Client: What is the target, and where does the binder sit?

Consultant: The target is CymR, a helix-turn-helix transcriptional regulator from Pseudomonas putida. The site is a mostly helical surface where a hydrophobic patch lies among charged side chains. All structures and binding outcomes here are computed predictions, not laboratory measurements.

Client: The target sequence is: MSPKRRTQAERAMETQGKLIAAALGVLREKGYAGFRIADVPGAAGVSRGAQSHHFPTKLELLLATFEWLYEQITERSRARLAKLKPEDDVIQQMLDDAAEFFLDDDFSISLDLIVAADRDPALREGIQRTVERNRFVVEDMWLGVLVSRGLSRDDAEDILWLIFNSVRGLAVRSLWQKDKERFERVRNSTLEIARERYAKFKR

The starting design, a 66-residue minibinder, is: SSMEEVDKFVFMQLMKLYRKEGSLSKEQIEYMSKLSGGLTVEEVRDLLENGFANPEVFEKFRELFS

This is the structural model for those sequences.
Amino acid sequence: MSPKRRTQAERAMETQGKLIAAALGVLREKGYAGFRIADVPGAAGVSRGAQSHHFPTKLELLLATFEWLYEQITERSRARLAKLKPEDDVIQQMLDDAAEFFLDDDFSISLDLIVAADRDPALREGIQRTVERNRFVVEDMWLGVLVSRGLSRDDAEDILWLIFNSVRGLAVRSLWQKDKERFERVRNSTLEIARERYAKFKR
Amino acid sequence: SSMEEVDKFVFMQLMKLYRKEGSLSKEQIEYMSKLSGGLTVEEVRDLLENGFANPEVFEKFRELFS
Repeated sequence: MSPKRRTQAERAMETQGKLIAAALGVLREKGYAGFRIADVPGAAGVSRGAQSHHFPTKLELLLATFEWLYEQITERSRARLAKLKPEDDVIQQMLDDAAEFFLDDDFSISLDLIVAADRDPALREGIQRTVERNRFVVEDMWLGVLVSRGLSRDDAEDILWLIFNSVRGLAVRSLWQKDKERFERVRNSTLEIARERYAKFKR
Repeated sequence: SSMEEVDKFVFMQLMKLYRKEGSLSKEQIEYMSKLSGGLTVEEVRDLLENGFANPEVFEKFRELFS
């Protein structure tokens, strides 16, 4: 079916997609500090009127862009969880999921916006909502898997926090310095500790 | 072989619409197939109905969204 037979809603999705993709490009190049909404329509190949219609403010566009980043990663996590088999090493799978999220090239954009939100209550509220709809949902899915395998909720949370924060810390460090051997050693130590606790708690 | 950012966005919004409404029109599914550049109409329908249960559809999805 040709694009000309699409509904008004689908045409709006395309325009929103162009604006969000352009906003990502500006954020990759200039960061939050250099982000100007005026740069977006030209980069998106749409009019200022179209931009204003879909995202009247910088805040609305930034929040839509942040949500798009998290939605992509959330979908990847859903796919991983949907394919999880009883014989799979759940601890390795959790660490790989965390690595896919935190070591993504666009993680620095997410971090930049999260830091900016500290001084912008409206941005903070939207970021919190996006994280709740996406990251916390994925975390709850992993906790559910661990609980279904015999762990208490508290023990499952301890393992999740160990893995995810260890990988998050490596991701932040990698913004300044990449030390492949050290990162690999820390990942292996995290796996060892998490596997030991998992085996102990699974009774 | 990966999708353009706009095409990924529209594809994902249609997946979300399916999850919310429980169905999409034949034309919407055909549009998703075209947006993907690599999934057939049948593969899109399988993805929507069965999620990532089909390994071949899953691998194509991962490659296209990489």

What does M12I+E59D do to this binder?

Consultant: M12, in binder helix 1, rests against target W68 and E75, while E59, in helix 4, grazes target K83. The mutant scores about level with the start, which remains the current lead. I12 keeps both neighbors and D59 has no lasting contact, so isoleucine seems an adequate substitute for methionine.

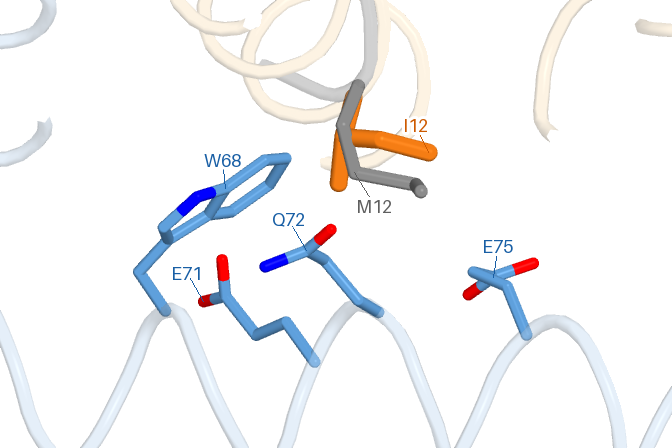
M12I beside target W68, E71, Q72 and E75, with the old side chain gray, the new one orange and target residues blue. Here and below, any dashes link polar atoms that lie close in one sampled model; the discussion ignores those that don't recur across predictions.

Client: What about E59D+R62E?

Consultant: Both are in helix 4, where E59 brushes target K83 and R62 has no steady partner. Computed binding is essentially unchanged, so neither swap is kept. D59 still only brushes target K83, while E62 forms a salt bridge with it. An exposed charge pair may gain little over contact with water.

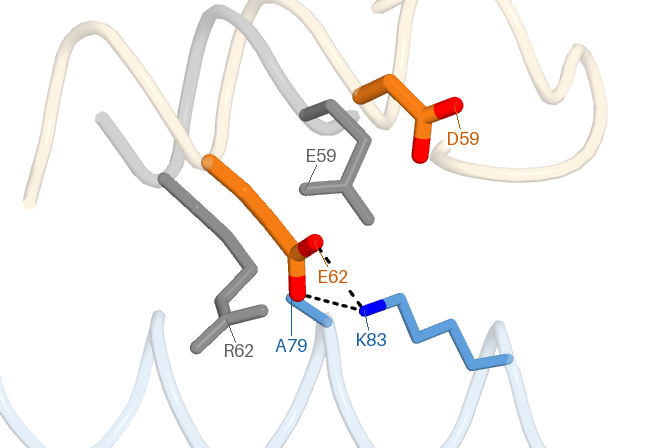
R62E and E59D near target A79 and K83.

Client: And M12I+R62E?

Consultant: M12 lies on target W68 and E75, and R62 holds nothing consistently. This mutant also scores about the same as the start, which stays. I12 adds target E71 to its neighbors and E62 pairs with target K83, so extra contacts need not mean a better prediction.

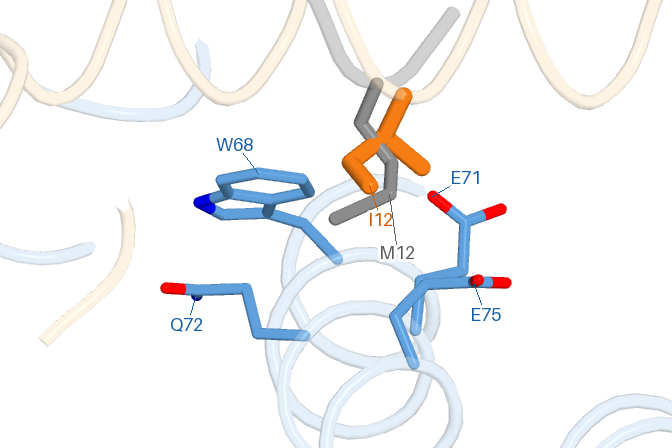
M12I among target W68, E71, Q72 and E75.

Client: How does K34E+E59D fare?

Consultant: K34, in helix 2, makes glancing contact with target M1 and S2, as E59 does with target K83. The mutant is predicted to bind better and becomes the current lead. E34 forms salt bridges with target R5 and R6, and D59 with target K83. An acid probably suits the target's basic N-terminal stretch better than lysine does, though neither swap is tested alone.

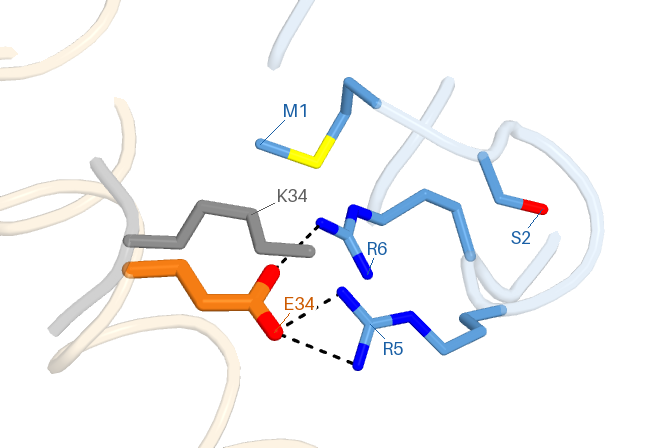
K34E with target M1, S2, R5 and R6.

Client: What happens with F9Y+M12I?

Consultant: F9, in helix 1, lies across target Q16, G17, I20 and W68, and M12 meets target W68 and E75. Computed binding holds steady, and the current lead stays. Both new side chains keep those partners, suggesting that tyrosine's ring fills the same space as phenylalanine's.

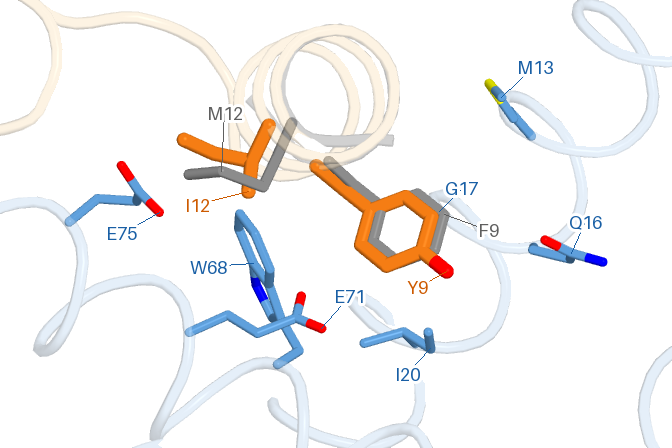
F9Y and M12I against target Q16, G17, I20, W68 and E75.

Client: And F9I+F52L?

Consultant: F9 covers that same patch around target G17, while F52, in a binder loop, leans on target R78, A79 and A82. The mutant scores below the current lead and is dropped. I9 trades target Q16 for A21, and L52 loses target A79. Binder E5 also loses its hydrogen bonds to target W68 and Q72. A branched side chain may cover the surface over glycine less well than a flat ring, but either swap could be responsible.

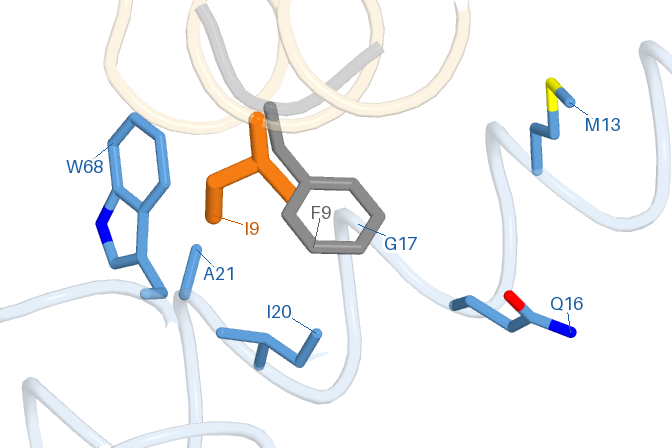
F9I with target Q16, G17, I20, A21 and W68.

Client: What does F9Y+R62E give?

Consultant: F9 touches target Q16, G17, I20 and W68. In the current lead, R62 rests on target A79 and pairs with target E100, but sits near the positive target R80. Computed binding goes up slightly, and both swaps are carried forward. Y9 keeps the ring's contacts, and E62 only skims target K83. Relief of charge repulsion may help, although each swap has also appeared in pairs that make no difference, and the contacts do not settle the cause.

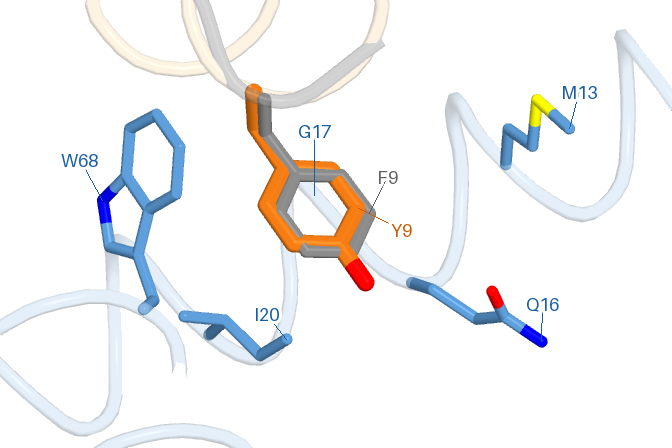
F9Y beside target M13, Q16, G17, I20 and W68.

Client: How about M12I+S66A?

Consultant: M12 sits on target W68 and E75, and S66, at the binder's C-terminus, has no regular partner. The mutant is predicted to bind about as well as the current lead and is not kept. I12 preserves the packing and A66 just reaches target R76, probably too lightly to matter.

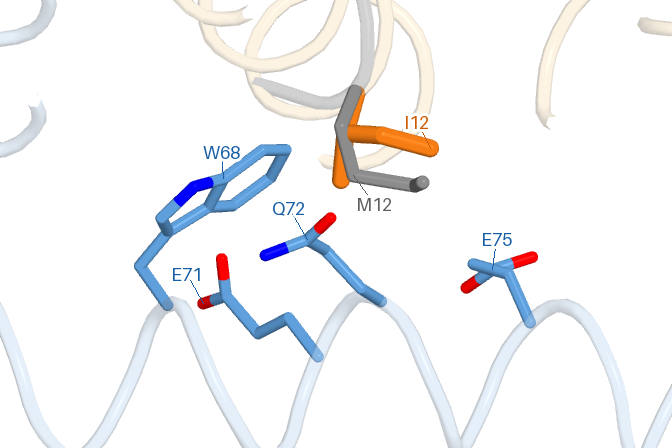
M12I next to target W68, E71, Q72 and E75.

Client: What about K8V+F58K?

Consultant: K8, in helix 1, lies along target W68, and F58, in helix 4, contacts target A79 and K83. This mutant is predicted to bind more weakly, so the current lead stands. V8 still touches target W68. K58 hydrogen-bonds to the backbone of target A79 and meets target A82 and K83. Elsewhere, binder E5 and Y31 lose their hydrogen bonds to target W68 and E14, respectively. Lysine may be unwelcome on this basic stretch, and valine is a poorer helix former, but the effects cannot be separated.

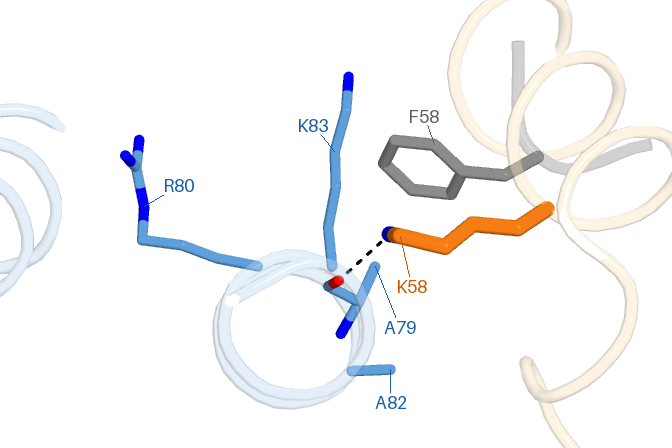
F58K near target A79, R80, A82 and K83.

Client: And M12I+E56K?

Consultant: M12 again touches target W68 and E75, while E56, in helix 4, has no stable contact. Predicted binding hardly moves, and the current lead is retained. I12 keeps the same neighbors and K56 stays off the interface, which probably explains why the charge reversal is tolerated.

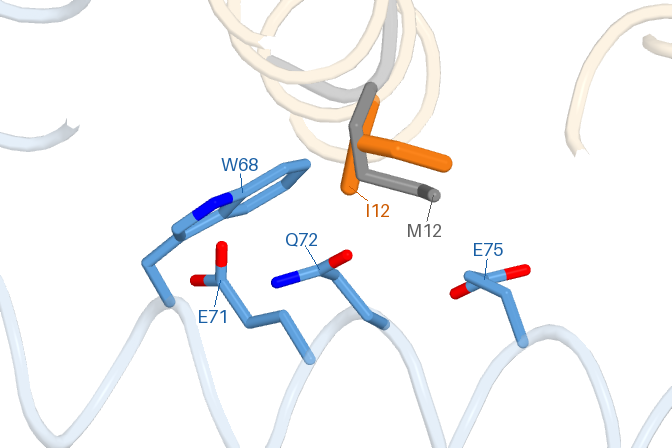
M12I with target W68, E71, Q72 and E75.

Client: What does D59S do alone?

Consultant: In the current lead, D59 is only lightly in touch with target K83. The mutant scores about the same, and D59 stays. S59 has no steady contact, which suggests that the acid contributes little in this setting.

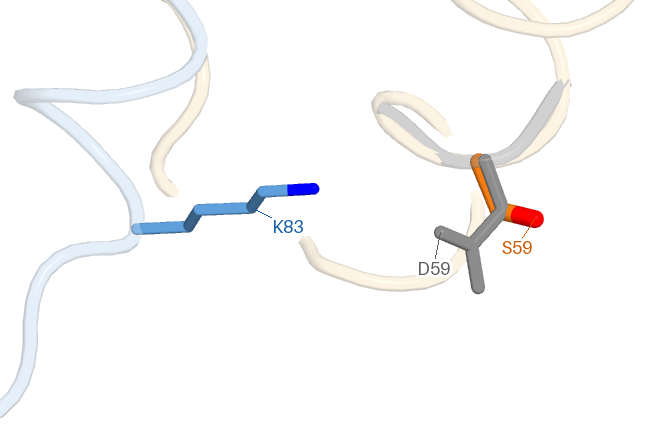
D59S and target K83.

Client: How does V10Y+E62W compare?

Consultant: V10, in helix 1, nestles against target M13 and E14, and E62 skims target K83. The mutant scores far below the current lead and is discarded. It cannot be placed on the target with confidence, so there are no reliable new contacts to interpret. Tyrosine may be too large for valine's space, though the bulky tryptophan could also be at fault.

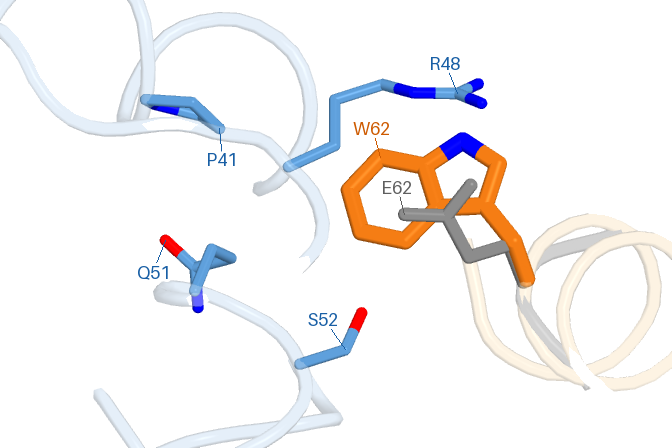
E62W, with the earlier binder overlaid on the mutant's pose, shown with target P41, R48, Q51 and S52.

Client: What about L14G+K16N?

Consultant: Both are in helix 1, where L14 presses on target M13 and K16 forms a salt bridge with target E71. Computed binding goes down sharply, and neither swap is kept. G14 loses the contact, and N16 scarcely reaches target E71. Lost hydrophobic packing, a lost charge pair and glycine's tendency to loosen a helix could all contribute.

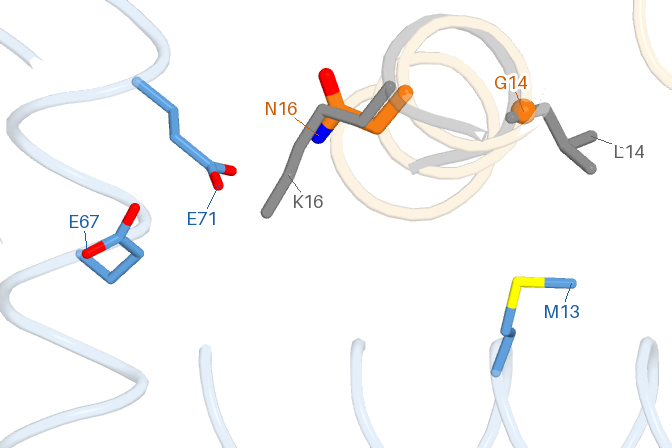
K16N and L14G with target M13, E67 and E71.

Client: And Q13Y+R19Y?

Consultant: Also in helix 1, Q13 touches target M13 and hydrogen-bonds to target E71. R19 pairs with target E75, though it lies near the like-charged target R78. The mutant is predicted to bind far worse, leaving the current lead in place. Y13 still meets target M13 but lacks the hydrogen bond, and Y19 has no steady partner. Binder V10 and Y31 also lose contacts with target E14. The rings seem poor replacements for polar side chains facing acids, although their separate costs are unknown.

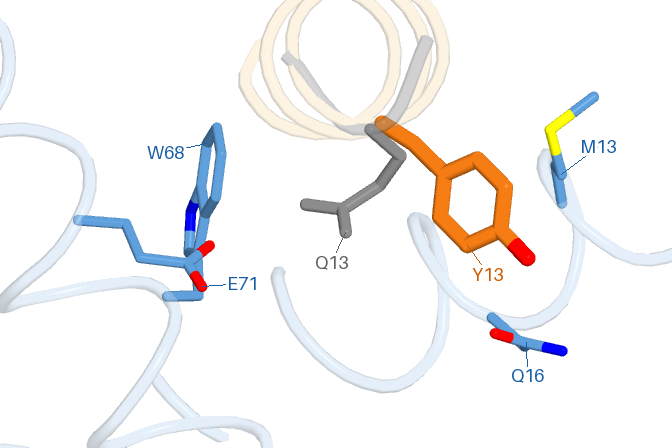
Q13Y among target M13, Q16, W68 and E71.

Client: What does F52V do?

Consultant: F52 reaches from its loop to target R78, A79 and A82. The mutant scores above the current lead and replaces it. V52 sits against target A82 and K83, and binder R19 is no longer close to target R78. This swap earns the credit alone, perhaps because a smaller side chain lets the region settle with less repulsion.

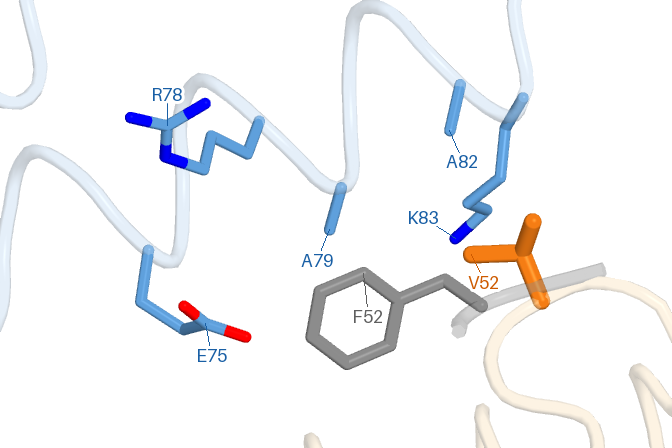
F52V beside target R78, A79, A82 and K83.

Client: And V52F+F58A?

Consultant: V52 contacts target A82 and K83, and F58 contacts target A79 and K83. The mutant is predicted to bind more tightly and becomes the current lead. The restored F52 lies on target R78 and A79, while A58 keeps target K83. Binder F61 now meets target E75 and R76, and binder E62 meets target A79.

This design differs from the lead before F52V only by F58A, so that swap accounts for the gain over that design. Rings at both 52 and 58 may crowd this region, with shrinking either one helping, and alanine at 58 apparently lets more of helix 4 reach the target.

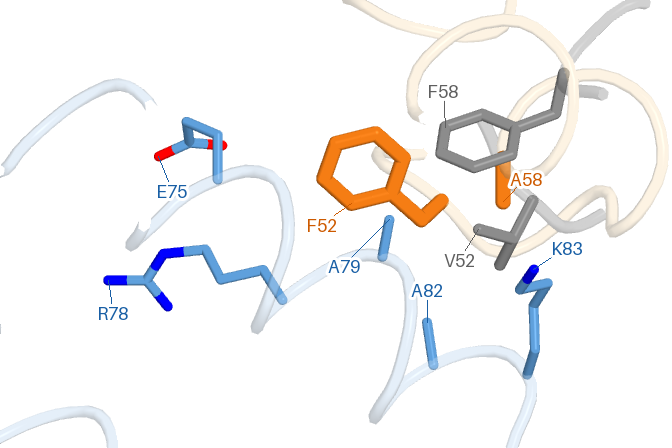
V52F and F58A with target E75, R78, A79, A82 and K83.

Client: Which design is best overall?

Consultant: The one carrying F9Y+K34E+F58A+E59D+R62E. It scores far above the start, and its interface is predicted with confidence. Its sequence is: SSMEEVDKYVFMQLMKLYRKEGSLSKEQIEYMSELSGGLTVEEVRDLLENGFANPEVADKFEELFS

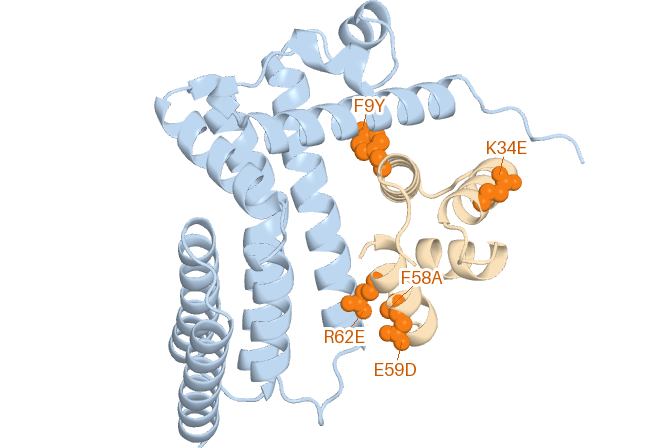
The whole final complex, with the target pale blue, the binder pale orange and side chains that differ from the start as orange spheres.

Client: So what does this target want from a binder?

Consultant: The predictions favor an interface built on binder helix 1. An aromatic ring at 9 covers target Q16, G17, I20 and W68, and methionine or isoleucine at 12 also meets that tryptophan. Aliphatic V6, V10 and L14 line the target helix from M13 to K18, with binder Q13 alongside. Around them, binder E5 hydrogen-bonds to target W68 and Q72, while positive side chains at 16 and 19 pair with target E71 and E75.

In helix 2, Y31 contacts target R6, E10 and E14. The favored designs carry an acid at 34, although its salt bridges do not persist in the final model. Acids at 59 and 62 pair with target K83, but the evidence that they matter individually is weak. The clearer preference is for less bulk near target A79 to K83, best met by phenylalanine at 52 with alanine at 58.

The predictions disfavor keeping phenylalanine at both of those positions. From paired swaps only, they also caution against losing the ring at 9, placing large aromatics at 10, 13, 19 or 62, stripping the contacts at 14 and 16, and combining valine at 8 with lysine at 58.